Client: A leucine on one of the target's strands lies under several binder side chains at once. The target is a DUF7455 domain-containing protein from Micrococcales, and the binder is a nanobody.

Target: MPTTDSKTSEVQSTERQLTLSDRCDACGAAAYVHATLSSTGLDLMFCGHHANRVEANLLPQSSRWVDDRHLLTDGPA

Starting nanobody: QVQLQESGGGLVQTGGSLRLSCKASGRTSSIKSTAWSRQAPGKQREFVASIRSSGRYRYYSGSVKGRFTVSRDNAKETVYLQMNDLKPEDSAVYYCAAYLGNRDDIYDPINDYWGRGTQVTVSS

Structure prediction before any mutation:
Amino acid sequence: MPTTDSKTSEVQSTERQLTLSDRCDACGAAAYVHATLSSTGLDLMFCGHHANRVEANLLPQSSRWVDDRHLLTDGPA
Amino acid sequence: QVQLQESGGGLVQTGGSLRLSCKASGRTSSIKSTAWSRQAPGKQREFVASIRSSGRYRYYSGSVKGRFTVSRDNAKETVYLQMNDLKPEDSAVYYCAAYLGNRDDIYDPINDYWGRGTQVTVSS
């Protein structure tokens, strides 16, 4: 049960689950996906680019897939 | 390449504690994450805990959360699993595995490296 953010009027999809210190295992850019492989328990992190490339292969093999890519919008934000 | 060696297993009574070690050797600077898994006879291997090499991110299965703690000591190239309040269902062979990064084939799980395992037996 984490923090409160009473200063923010609408926070439903703006909360980050990963931080900017979390880095893509392939390239070192900020990570936006954090996965755990079902078979090994290994913990993987990917930036938006590499997450897009691996999702088809790794999502079905993952017991956990924490995904902040919704925060990567090209629109007004 | 990387070699992993688990140690610290043994026989312990219900409610007891053990600390497992996973010592890495070889090209350890490429390790991005280390995970503990376990396998009891006749059951599928299951995830227990993981830790990033940075030490910042640790994750636990629901069955061990609150009882087990993963940590690491980079100077000794060792990841630890502190297991408290042990139960008979925790009996298993515990394996560590390492995931190496910084390459284009990072997406392929067969590149994981595994230790030989250490037996944990929790008696009633």

Consultant: That is target Leu42, covered by binder Ala35, Ala97, Tyr99 and Asp112. Nearby are the target's acidic Asp22, Asp25 and Asp43. Numbering runs sequentially along each chain, without antibody conventions. All structures and outcomes here are model predictions, untested by experiment.

Client: Would Arg52Phe/Ala97Met/Pro109Ile raise or lower binding?

Consultant: Lower it, the prediction says. In CDR2, Arg52 forms a salt bridge with target Asp25 and hydrogen-bonds to the Asp43 backbone. Phenylalanine can do neither, though the mutant has no reliable pose to confirm a cause.

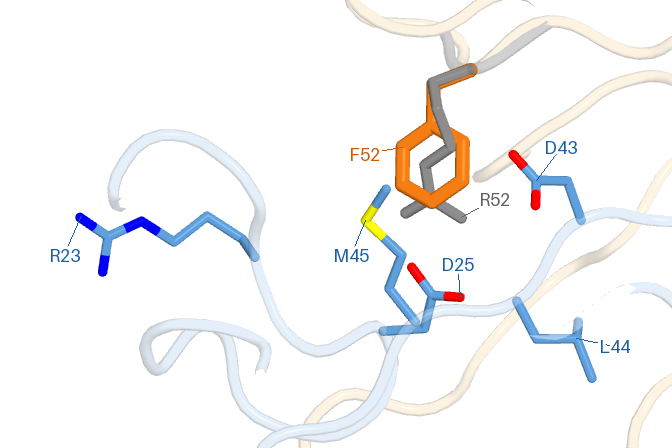
Arg52Phe overlaid on the earlier pose near Asp25 and Asp43, with the old side chain gray, the new orange and target residues blue. Dashes in these pictures mark polar contacts in a single prediction; the text counts only contacts that most of the models share.

Client: Does Tyr57Leu/Gly101Asp/Tyr107Arg make a better or worse binder?

Consultant: A worse one, as modelled, with uncertain placement. Tyr57 rests against target Asp22, His34 and Met45. Losing that ring could hurt, as could adding a negative charge at CDR3 position 101, beside target Asp25.

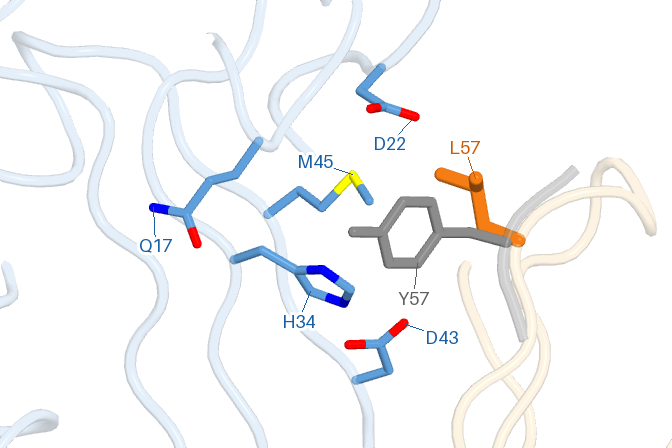
Tyr57Leu overlaid on the earlier pose near Asp22, His34 and Met45.

Client: How does Lys32Arg/Ser50Tyr/Asn102Tyr affect the favourability of binding?

Consultant: Predicted favourability falls, and no dependable pose emerges. CDR1's Lys32 leans on target Asp25, and arginine keeps its charge. Ser50 only grazes target Gly41 and Asp43, where tyrosine might not fit.

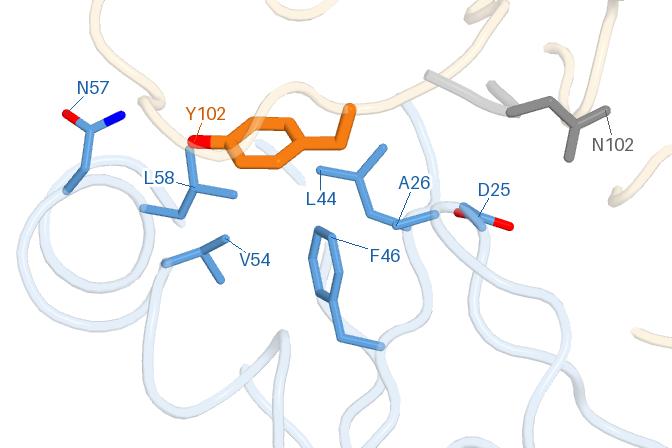
Asn102Tyr overlaid on the earlier pose near Asp25, Ala26 and Phe46.

Client: Does Thr34Phe/Ser50Leu/Arg56His improve binding?

Consultant: No, it is predicted to weaken it. The original residues only brush the target, at Leu42, Gly41/Asp43 and Ser21 respectively. Enlarging Ser50 is again a suspect, but the pose is too uncertain to tell.

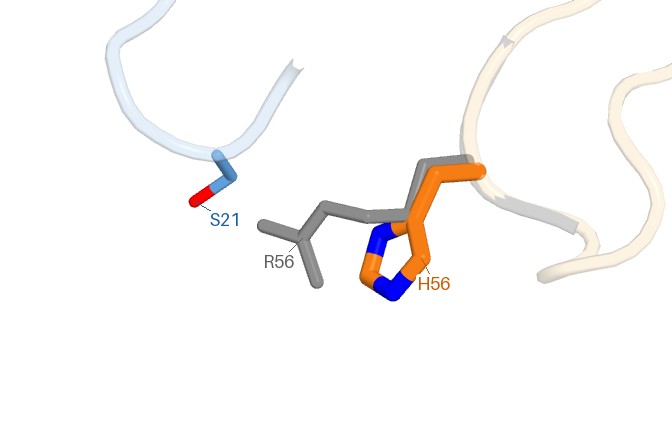
Arg56His overlaid on the earlier pose near Ser21.

Client: Should Arg56Lys/Tyr59Phe strengthen or weaken binding?

Consultant: Strengthen it greatly, by prediction. Where Arg56 skimmed target Ser21, lysine hydrogen-bonds to Thr19 and Ser21 and pairs with Asp22. Phe59 gives up tyrosine's hydrogen bond to target Arg64 but lies against His34, Asp43 and Arg64. Either mutation could drive the gain, which comes despite Ala97 leaving target Leu42. This becomes the working design.

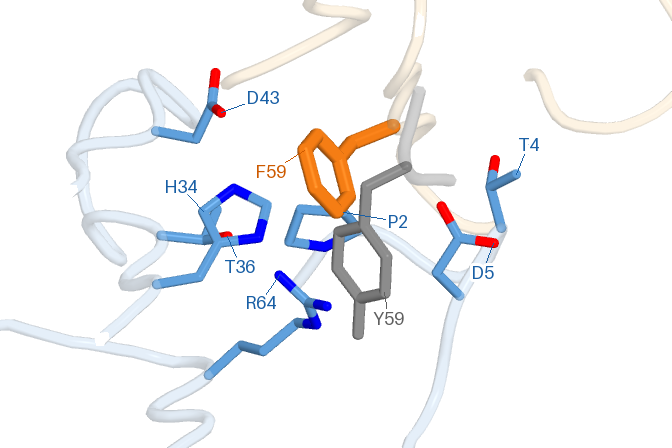
Tyr59Phe near His34, Asp43 and Arg64.

Client: Is Arg52His/Asn102Ser/Asp105Tyr a better or worse binder than that?

Consultant: Far worse in the model, with no trustworthy pose. Arg52 now bridges both target Asp25 and Asp43, which a shorter, mostly neutral histidine would struggle to do. The two CDR3 residues had little or no contact.

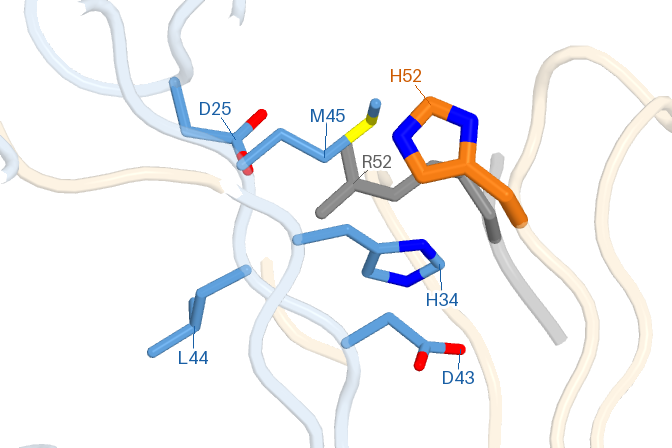
Arg52His near Asp25, Asp43 and Met45.

Client: What does Arg52His/Asp105Tyr/Ile110Leu do to favourability?

Consultant: It drops sharply in the prediction, again without a settled pose. Neither Asp105 nor Ile110 steadily touched the target, so suspicion falls on the arginine's salt bridges.

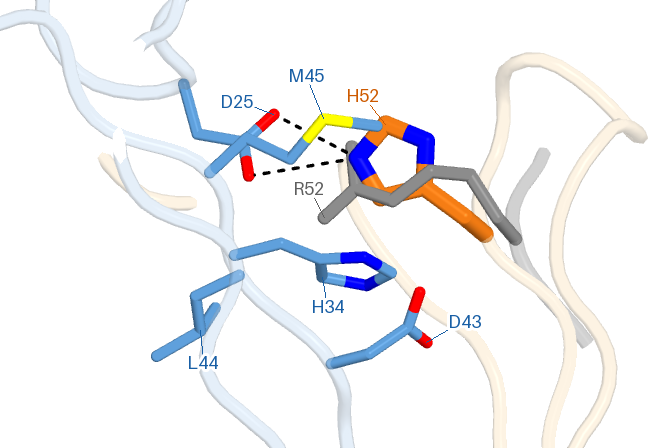
Arg52His beside Asp25 and Asp43.

Client: Does Arg52His/Asp108Gly help?

Consultant: No, predicted binding is much weaker and the placement unclear. Asp108 had no lasting contact. Three mutants with different companions now implicate Arg52His, though none isolates it.

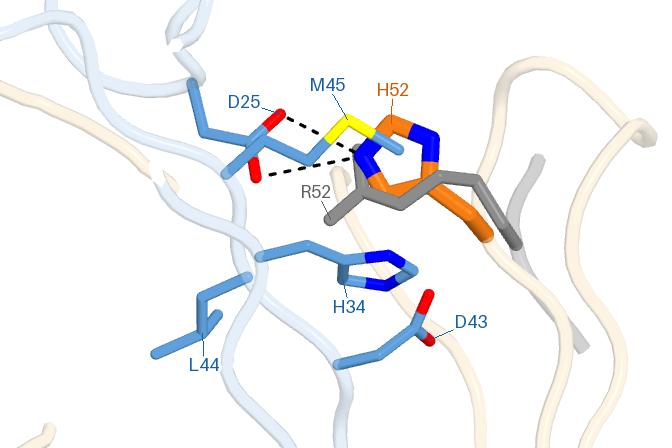
Arg52His with Asp25, Asp43 and Leu44.

Client: Would Phe59Tyr/Tyr99Leu/Ile106Met raise or lower binding?

Consultant: Lower it considerably, as computed, and the pose shifts. Tyr59 keeps only target Asp43, while Leu99 holds Leu42 and Leu44 but loses Asp25. Met106 reaches target Asp25, Ala26 and Phe46, and CDR3 gains hydrogen bonds, apparently without making up for the lost aromatic packing.

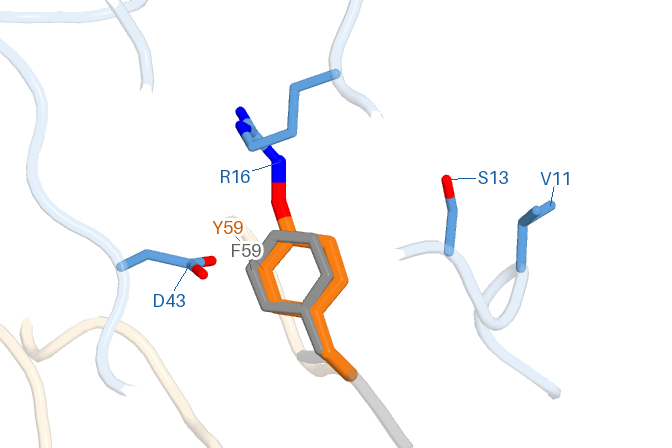
Phe59Tyr near Arg16 and Asp43, with the old binder overlaid on the new pose.

Client: Better or worse with Tyr57Phe/Phe59Asn?

Consultant: Worse, by prediction. Phe57 keeps target His34 and Met45 and meets Arg16, but lacks the hydroxyl that bonded to Asp22. Asn59 trades broad ring contact for a hydrogen bond to target Asp43, and Arg52 loses its salt bridge there.

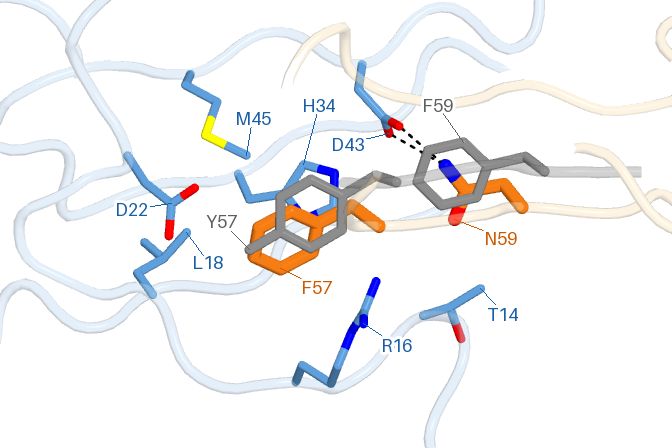
Tyr57Phe/Phe59Asn near Asp22, His34, Asp43 and Met45.

Client: How does favourability respond to Ala35Val/Gly101His/Pro109Phe?

Consultant: Computed favourability falls steeply, leaving no credible pose. Ala35 sits against target Leu42 and Gly101 close to Asp25. All three replacements are larger, so crowding is plausible but unproven.

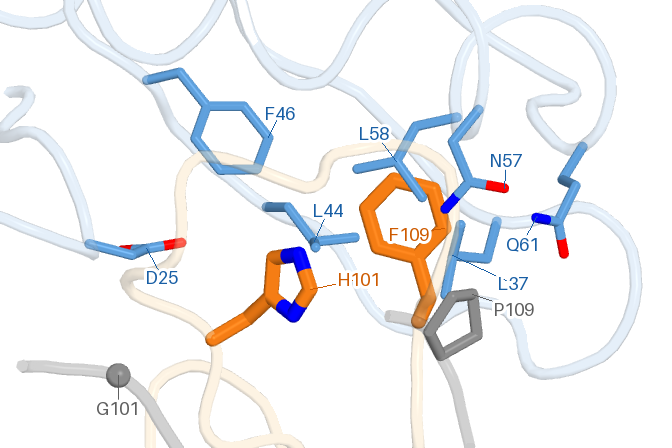
Pro109Phe and Gly101His overlaid on the earlier pose near Asp25, Phe46 and Leu58.

Client: Does Arg103Ser/Ile110Leu/Asp112Ile improve binding?

Consultant: Yes, it is predicted to. Ile112 puts a hydrocarbon against target Leu42, which aspartate hardly touched, and Leu110 newly reaches target Leu37 and Leu58. Position 103 still just grazes target Ala26. Better hydrophobic cover from CDR3 is the likely reason, and all three join the working design.

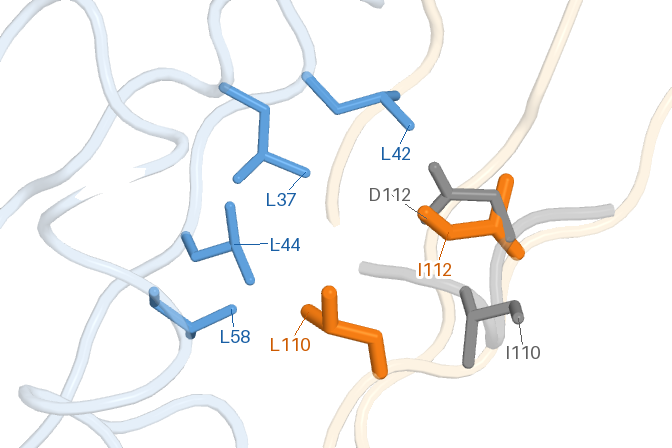
Ile110Leu/Asp112Ile near Leu37, Leu42 and Leu58, with the old binder overlaid on the new pose.

Client: From there, would Arg52His/Asp105Tyr raise or lower binding?

Consultant: Lower it greatly, the model suggests. His52 stays against target Asp43 and Met45, but both salt bridges and the backbone hydrogen bond vanish, while Tyr105 merely brushes target Ala26. Packing alone seems a poor substitute for arginine's charge.

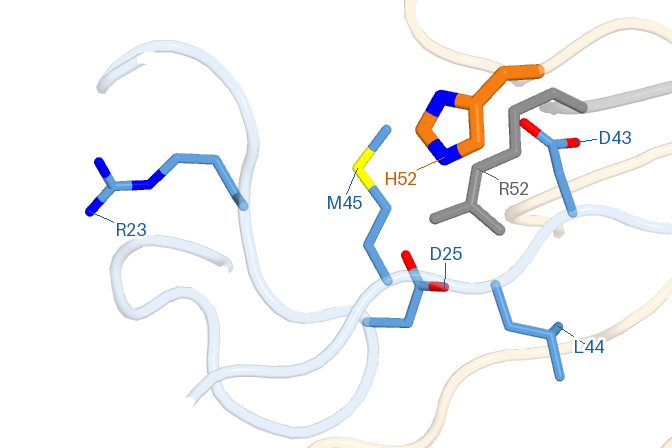
Arg52His near Asp25, Asp43 and Met45.

Client: Does Arg58Ile/Phe59Tyr/Asn102Ser give a better or worse binder?

Consultant: A worse one, as predicted. Position 58 stays off the target. Tyr59 swaps packing on target His34 for a hydrogen bond, and Ser33 loses its bond to target Asp43. Ser102 meets target Phe46 and CDR3 adds polar links to target Arg53 and Asn57, evidently too little to compensate.

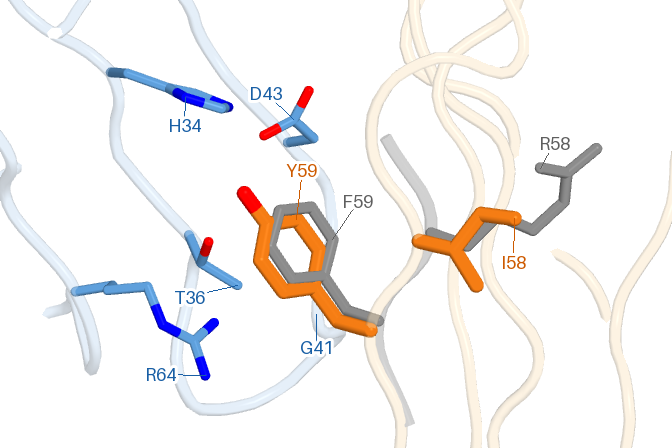
Phe59Tyr and Arg58Ile, with His34, Asp43 and Arg64.

Client: How is favourability affected by Asn102Ser/Asp105Tyr/Asp108Gly?

Consultant: It rises in the prediction, and this becomes the working design. Contacts explain little: Ser102 skims target Asp25 and Ala26, positions 105 and 108 make no steady contact, and Ile106 gains target Ala26. Shedding two negative charges may suit an acidic site. Each mutation also appeared alongside Arg52His, which sharpens the case against that histidine.

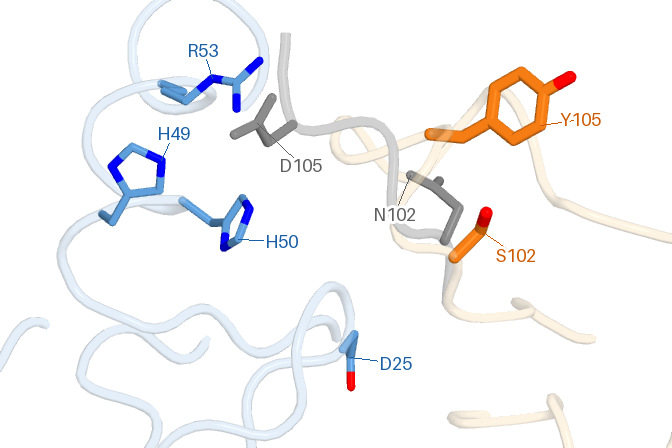
Asn102Ser and Asp105Tyr, with Asp25, His50 and Arg53.

Client: Does Arg52His/Gly101Ala/Pro109Thr improve on that?

Consultant: No, modelled binding weakens. His52 again loses the salt bridges and backbone bond. Ala101 settles against target Asp25 and Thr109 grazes Asn57, but Ile106 lets go of target Ala26 and Val54.

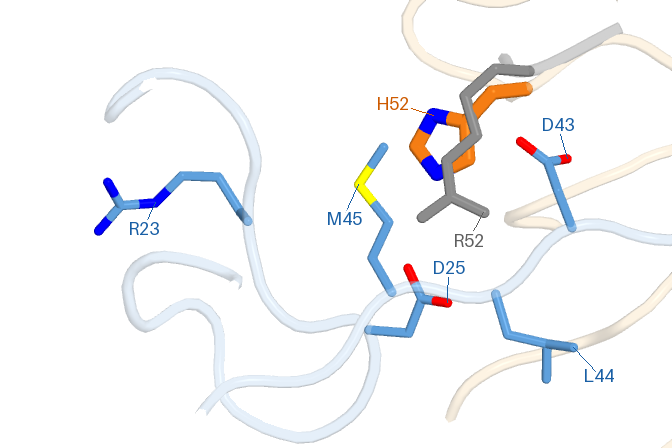
Arg52His beside Asp25, Asp43 and Met45.

Client: Which design comes out best?

Consultant: The one carrying Arg56Lys/Tyr59Phe/Asn102Ser/Arg103Ser/Asp105Tyr/Asp108Gly/Ile110Leu/Asp112Ile. It is predicted to bind far better than the start, with a confidently modelled interface.

Final nanobody: QVQLQESGGGLVQTGGSLRLSCKASGRTSSIKSTAWSRQAPGKQREFVASIRSSGKYRFYSGSVKGRFTVSRDNAKETVYLQMNDLKPEDSAVYYCAAYLGSSDYIYGPLNIYWGRGTQVTVSS

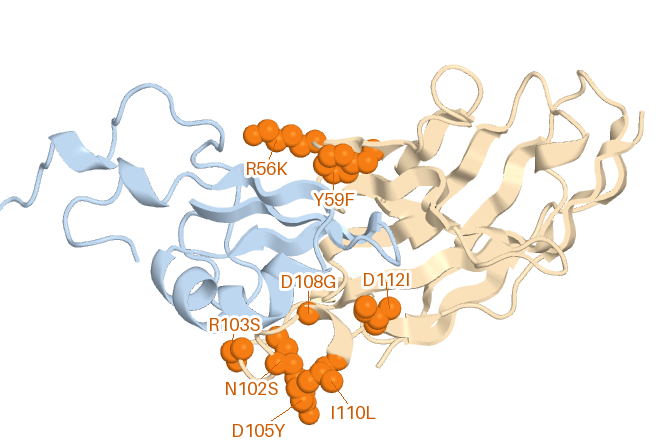
The final complex, target pale blue and binder pale orange, with changed side chains as orange spheres.

Client: What does this target want from a binder?

Consultant: The predictions favour positive charge from CDR2: Arg52 spanning target Asp25 and Asp43, and Lys56 at Asp22. They favour rings beside target His34, with Tyr57 offering a hydroxyl to Asp22 and Phe59 packing without one.

Target Leu42 suits nonpolar cover from Ala35, Tyr99 and Ile112, while Ile106 lies against the target's helical His50 and Val54. Small Ser33 and Ser50 hydrogen-bond to the backbone of target Asp43 and Gly41.

The predictions argue against replacing Arg52, losing either CDR2 ring, or adding bulk at 35 and 50, and they lean towards fewer acidic residues in CDR3. Because the mutations came in groups, each single-position preference remains an inference.